Researcher: The target is a putative Fis-like DNA-binding protein from Gammaproteobacteria: MDRAVRHYFAQLQGEQPSQVYDMVLAEMEKPLLSVVLEYTRGNQTRAAEILGLNRGTLRKKLKAHGLMSE

The starting nanobody, numbered sequentially, is: QVQLQESGGGLVQAGGSLRLSCAASGSIGGIVLTGWYRQAPGKEREFVAGINVFGSTYYADSVKGRFTISRDNAKNTVYLQMNSLKPEDTAVYYCAVTKKYAEPGEEYRASTYSYWGQGTQVTVSS

A model of the two together, with the target as the first chain:
Amino acid sequence: MDRAVRHYFAQLQGEQPSQVYDMVLAEMEKPLLSVVLEYTRGNQTRAAEILGLNRGTLRKKLKAHGLMSE
Amino acid sequence: QVQLQESGGGLVQAGGSLRLSCAASGSIGGIVLTGWYRQAPGKEREFVAGINVFGSTYYADSVKGRFTISRDNAKNTVYLQMNSLKPEDTAVYYCAVTKKYAEPGEEYRASTYSYWGQGTQVTVSS
């Protein structure tokens, strides 16, 4: 993650950085959700428990990241 | 401000391969997402693949396993390697970029992208 964030700042070429917090969190979030879904074999209720999220919140995030939720 | 030039299109037989290139020039700093779209005659433009500034990739279901998007930061060029081509892949292929953060899922929306290339024709014969 450190290298990826450093790369972002290094390639700005004078552009102002913006929305960096949300951008980096979304990038980290995708692999986290993917690994936990794999661990629970697709069980979203169990994944939500492991992640400390309510199920509605988890489903929104899974849908947004294209991780095949119902 | 950002100029995009696609290349590498052409005529190829079904089962063949092509590699498309999208070279960016001008005010290219701060690009956070590059995407490939295609438009077949009589159809709406559709998302094909995307790559963000962190290297994460996105693919339409119709091309997963056959197409690979990649980026050469030194050349400011994004590539689309297209393998196992089918007649259904025949279209004008466009590259597009944005400097604005795209929320998860918005990578697939054409409105997310601010700058577009002129397109390169890919024709797959049977």

Modeller: Every structure and binding outcome here is computed rather than measured.

Researcher: Does G29S+G30S leave the target bound more firmly than the starting design does?

Modeller: No, far less firmly, by prediction. In the binder's CDR1, G30 hydrogen-bonds through its backbone to target Q11, while G29 only grazes that region. The variant has no reliable pose. The loop may need glycine's flexibility at one of these positions.

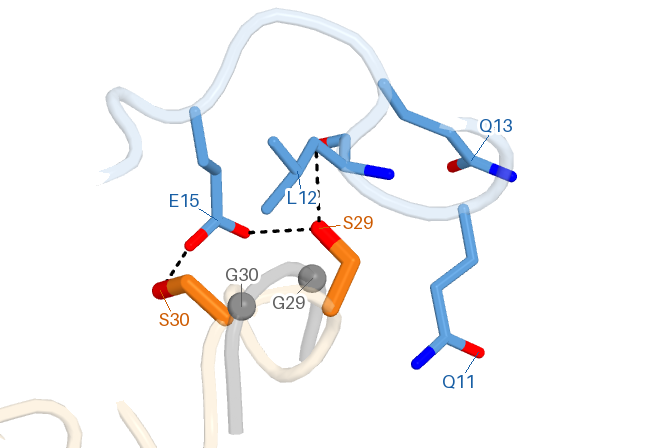
G29S+G30S near target Q11, L12, Q13 and E15, with old side chains gray, new ones orange and target residues blue. Dashes in these pictures mark polar contacts in a single prediction; some don't hold up in repeat predictions, and the text doesn't count them.

Researcher: Tighter or looser binding after F54Y+Y101Q?

Modeller: Much looser, in the prediction, with no dependable pose. F54 in CDR2 lies against target A4, M23 and E27, and Y101 in CDR3 against target Q19, D22 and M23. Either burying a hydroxyl at 54 or losing the ring at 101 could be costly.

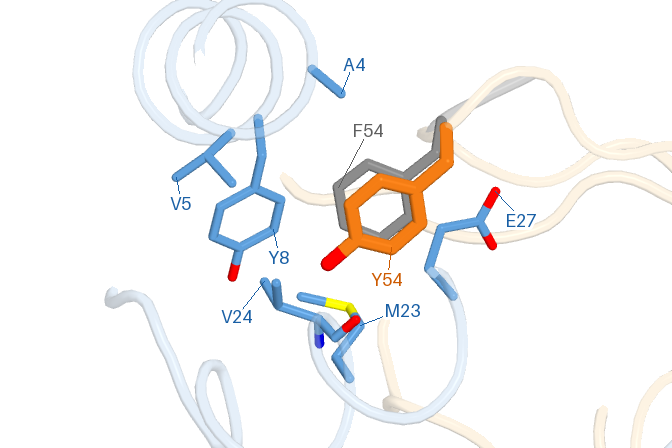
F54Y, overlaid on the earlier pose, near target A4, M23 and E27.

Researcher: Suppose I28T+V53F were introduced. What would happen to binding?

Modeller: Probably little change, so the starting design remains the current lead. CDR1 position 28 hardly meets the target either way. In CDR2, F53 keeps valine's contacts with target Y8 and Q11 and adds H7, and F54 reaches target M1, without evident benefit.

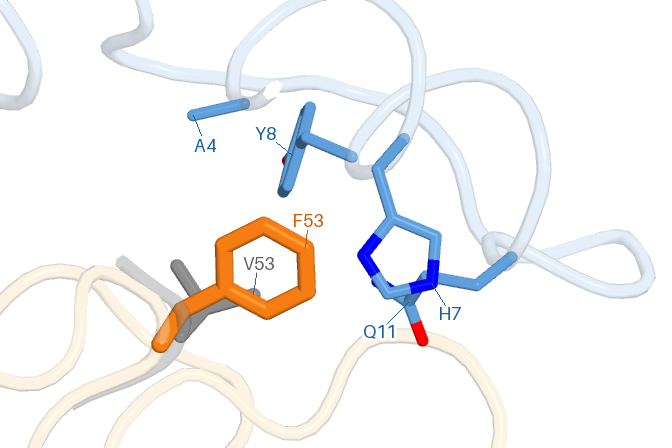
V53F beside target A4, H7, Y8 and Q11.

Researcher: Statement: G29F+G30V+F54G would impair recognition of the target. True?

Modeller: True, predicted recognition is severely impaired, and the binder cannot be placed with confidence. Bulky residues replace both CDR1 glycines near target Q11, and the ring covering target A4 and M23 disappears. Either could matter.

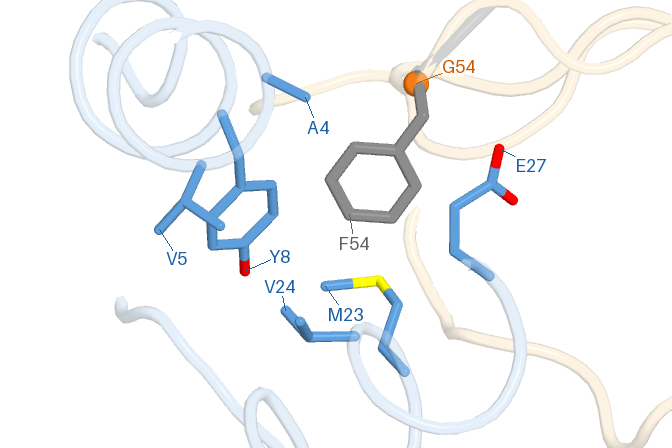
F54G, overlaid on the earlier pose, near target A4, M23 and E27.

Researcher: Is G29H+F54N+G105D worse at binding than the current lead?

Modeller: Yes, it is predicted to be far worse, without a trustworthy pose. Small, polar asparagine may cover target A4 and M23 poorly. But G29 is also lost, and a charge appears in CDR3 beside target A64, so the cause is unresolved.

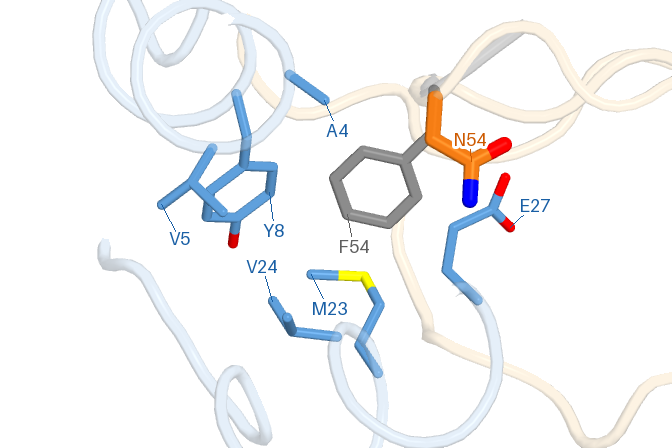
F54N, overlaid on the earlier pose, near target A4, M23 and E27.

Researcher: I'm curious whether S56T+P104I+G105T holds the target more firmly.

Modeller: No, the computed hold is weaker and the pose uncertain. S56 in CDR2 hydrogen-bonds to target E27, and P104 rests on target A26, A64 and H65. Threonine keeps a hydroxyl at 56, but replacing proline and glycine with branched residues may reshape CDR3.

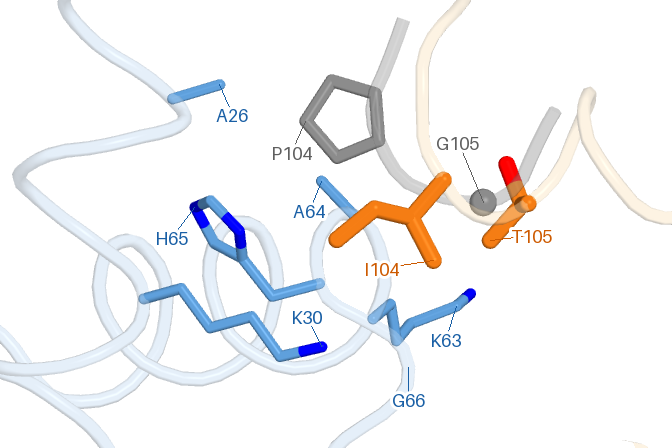
P104I+G105T near target A26, A64 and H65.

Researcher: Tighter or looser after V53W+G105A?

Modeller: Tighter, as modelled, and this becomes the current lead. Valine touched target Y8 and Q11, whereas tryptophan spreads across target A4, V5, M23, V24 and E27, a largely hydrophobic surface suited to a broad ring. F54 shifts from target M23 to M1. A105 gains a backbone hydrogen bond with target A64, so either mutation may contribute.

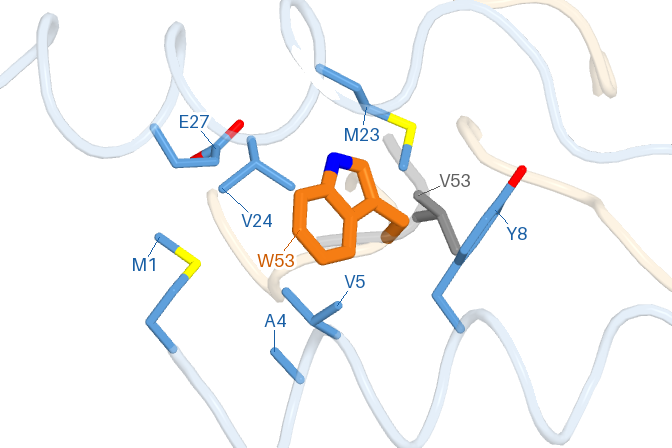
V53W among target A4, V5, Y8, M23, V24 and E27.

Researcher: Suppose G30S+Y101H+E103M were added. What then?

Modeller: Binding would likely improve, and all three carry forward. S30 trades glycine's bond with target Q11 for backbone and side-chain hydrogen bonds to target E15. H101 keeps tyrosine's packing and adds hydrogen bonds with target Q19 and the D22 backbone. Glutamate 103 touched target A64, while the more hydrophobic methionine also covers A26 and H65. Framework N73 gains a bond to target H7. The credit cannot be divided, but S30 is evidently tolerated here, with G29 intact.

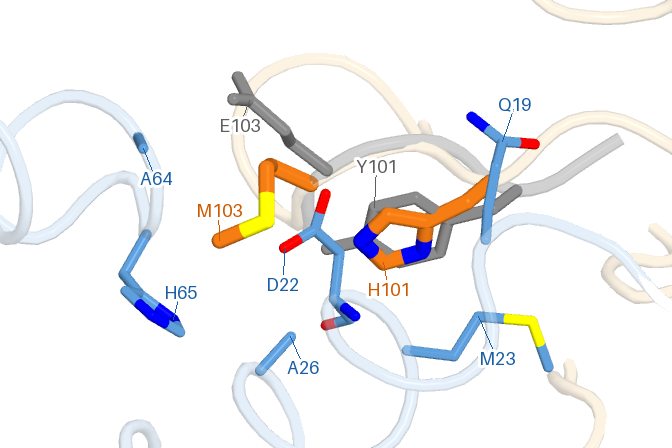
Y101H+E103M against target Q19, D22, M23, A26, A64 and H65.

Researcher: Statement: S27A+G29K+W53R would impair recognition. True?

Modeller: True, it is predicted to suffer badly, and no credible pose emerges. S27 in CDR1 is peripheral, but G29's backbone bonds to target E15. Arginine also brings charge to the hydrophobic patch that W53 covered, a plausible penalty.

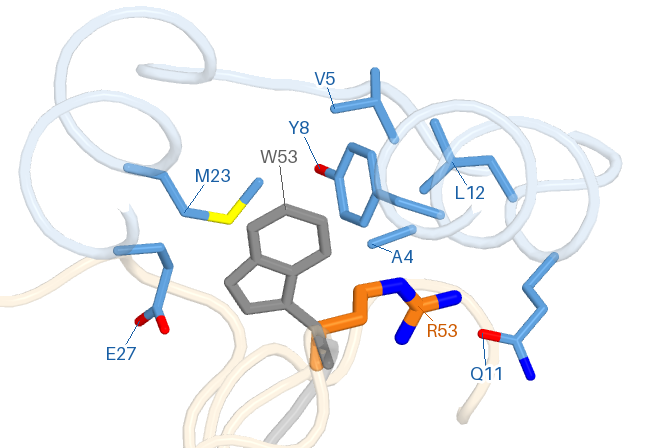
W53R near target A4, V5, Y8, M23 and E27.

Researcher: Does W53V+H101F bind worse than the current lead?

Modeller: Yes, it is computed to be worse. Valine keeps only target Y8 from tryptophan's broad footprint, although F54 moves onto target M23 and V24. F101 retains histidine's packing and adds target A26, but its ring cannot hydrogen-bond to the D22 backbone. Both losses may count.

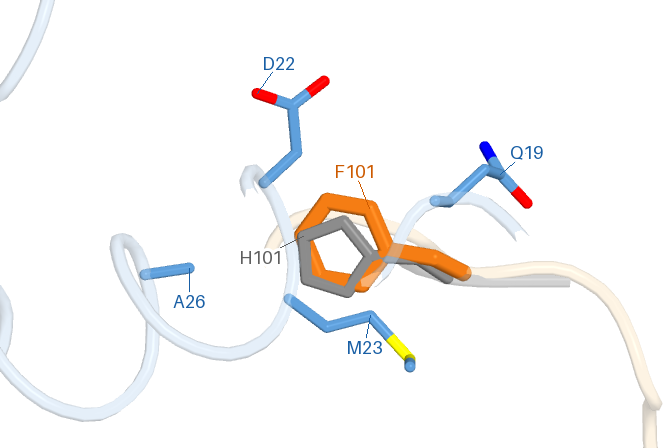
H101F beside target Q19, D22, M23 and A26.

Researcher: Would S30L+Y58F leave the target more firmly bound?

Modeller: No, less firmly, the prediction says. Leucine adds packing on target Y8, Q11 and L12 but lacks serine's side-chain bond to E15. The bonds from G29 to target E15 and H101 to target D22 also go. In CDR2, F58 loses tyrosine's bond to target K30. Extra packing apparently fails to compensate.

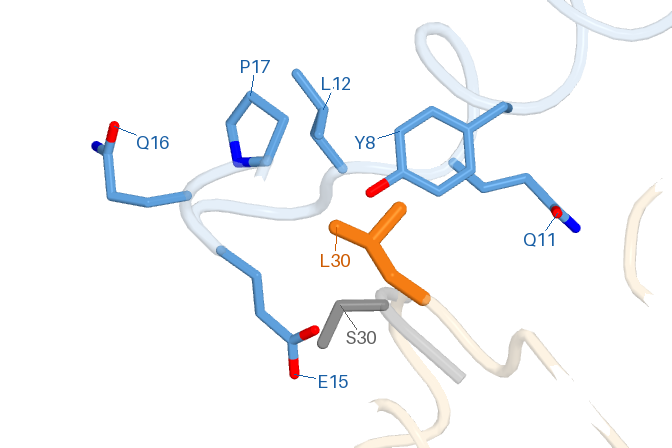
S30L near target Y8, Q11, L12 and E15.

Researcher: Tighter or looser with N52G+Y58F?

Modeller: Far looser, by computation, with no convincing pose. The binder gives up hydrogen bonds from N52 to target E27 and from Y58 to target K30. Glycine might also make CDR2 too flexible next to W53 and F54.

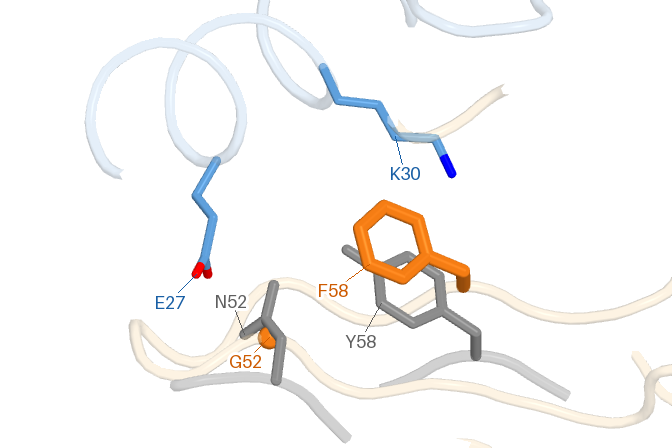
N52G+Y58F near target E27 and K30.

Researcher: What would happen to binding with G29Y+A105L?

Modeller: It would probably weaken. Y29 keeps the backbone bond to target E15, adds one to Q11 and packs along that stretch, while L105 reproduces alanine's contacts with target A64. However, W53 loses target V5 and N73 loses target H7, suggesting that the added bulk shifts the binder.

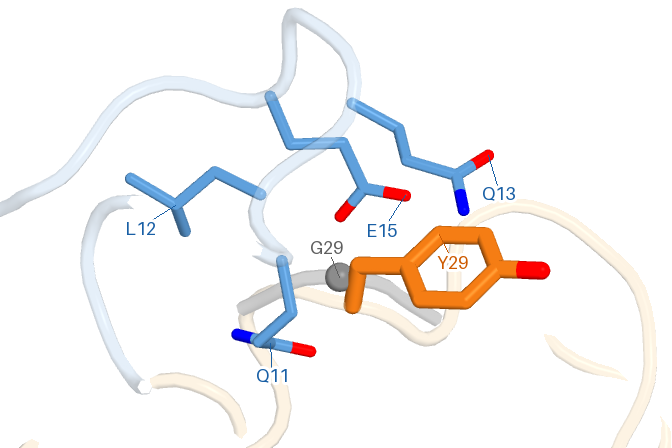
G29Y beside target Q11, L12, Q13 and E15.

Researcher: Statement: S30P+F54R+K99R would impair recognition. True?

Modeller: True, the predicted impairment is large. Proline has neither serine's hydroxyl nor its backbone NH, and the hydrogen bonds from positions 29 and 30 to target E15 vanish. In CDR3, R99 loses lysine's salt bridge to that same glutamate. R54 forms one with target E27, but this seems insufficient to offset the losses.

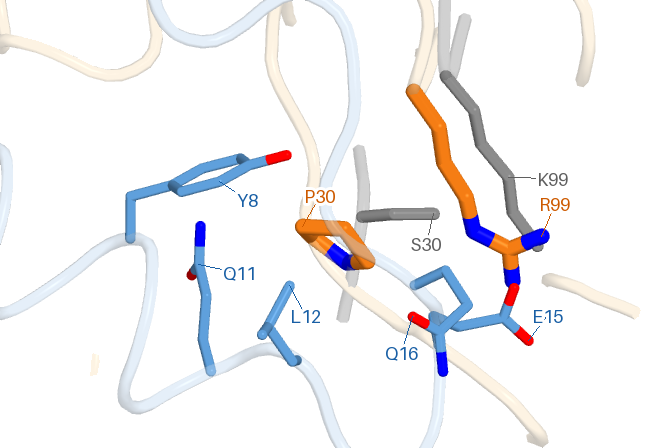
S30P+K99R around target Y8, L12 and E15.

Researcher: Is S30L+F54H a worse binder than the current lead?

Modeller: Yes, far worse in the model. L30 packs on target Y8, L12, E15 and P17, but the hydrogen bonds from 29 and 30 to E15 disappear again. H54 gains a bond to target E27 and loses phenylalanine's contact with A4. Polar gains at 54 may be a poor exchange for hydrophobic cover.

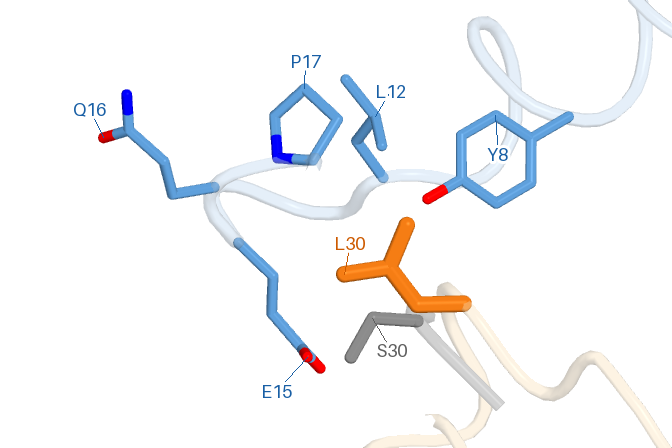
S30L near target Y8, L12, E15 and P17.

Researcher: I'm curious whether Y58F+K100T binds the target more firmly.

Modeller: Yes, it is predicted to bind more firmly, and both mutations are kept. F58 loses the bond to target K30 and makes no lasting contact, while CDR3 position 100 only brushes target Q19 before and after. The contacts don't explain the gain. The K30 bond does appear dispensable, which points toward S30L and N52G in the earlier pairings with Y58F.

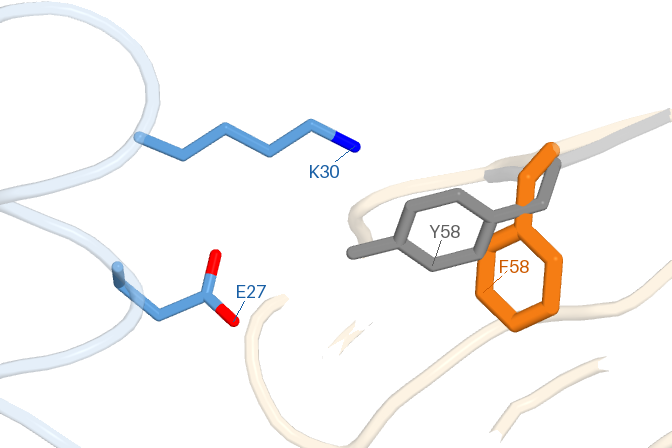
Y58F near target E27 and K30.

Researcher: Which design is best overall?

Modeller: That one, carrying G30S+V53W+Y58F+K100T+Y101H+E103M+G105A. Its predicted binding is far better than the start's, with moderate confidence in the interface: QVQLQESGGGLVQAGGSLRLSCAASGSIGSIVLTGWYRQAPGKEREFVAGINWFGSTFYADSVKGRFTISRDNAKNTVYLQMNSLKPEDTAVYYCAVTKTHAMPAEEYRASTYSYWGQGTQVTVSS

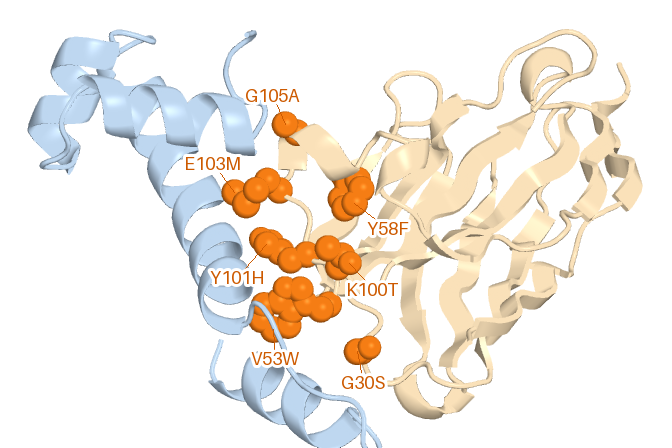
The final complex, with the target pale blue, the binder pale orange and side chains that differ from the start as orange spheres.

Researcher: What does this target want from a binder?

Modeller: The predictions favor large hydrophobic rings in CDR2, with W53 over target A4, V5, Y8, M23 and V24, and F54 on M1 and A4. They favor polar partners for the target's glutamates: N52 and S56 for E27, and G29's backbone, S30 and K99 for E15. In CDR3, they favor H101, which both packs and hydrogen-bonds around target Q19 to M23, then M103, P104 and a small A105 against the patch formed by target A26, A64 and H65.

They disfavor replacing G29, leucine or proline at 30, removing N52's side chain, valine or arginine in place of W53, and polar residues or glycine at 54. Mutations always came in combination, so these individual preferences remain inferences.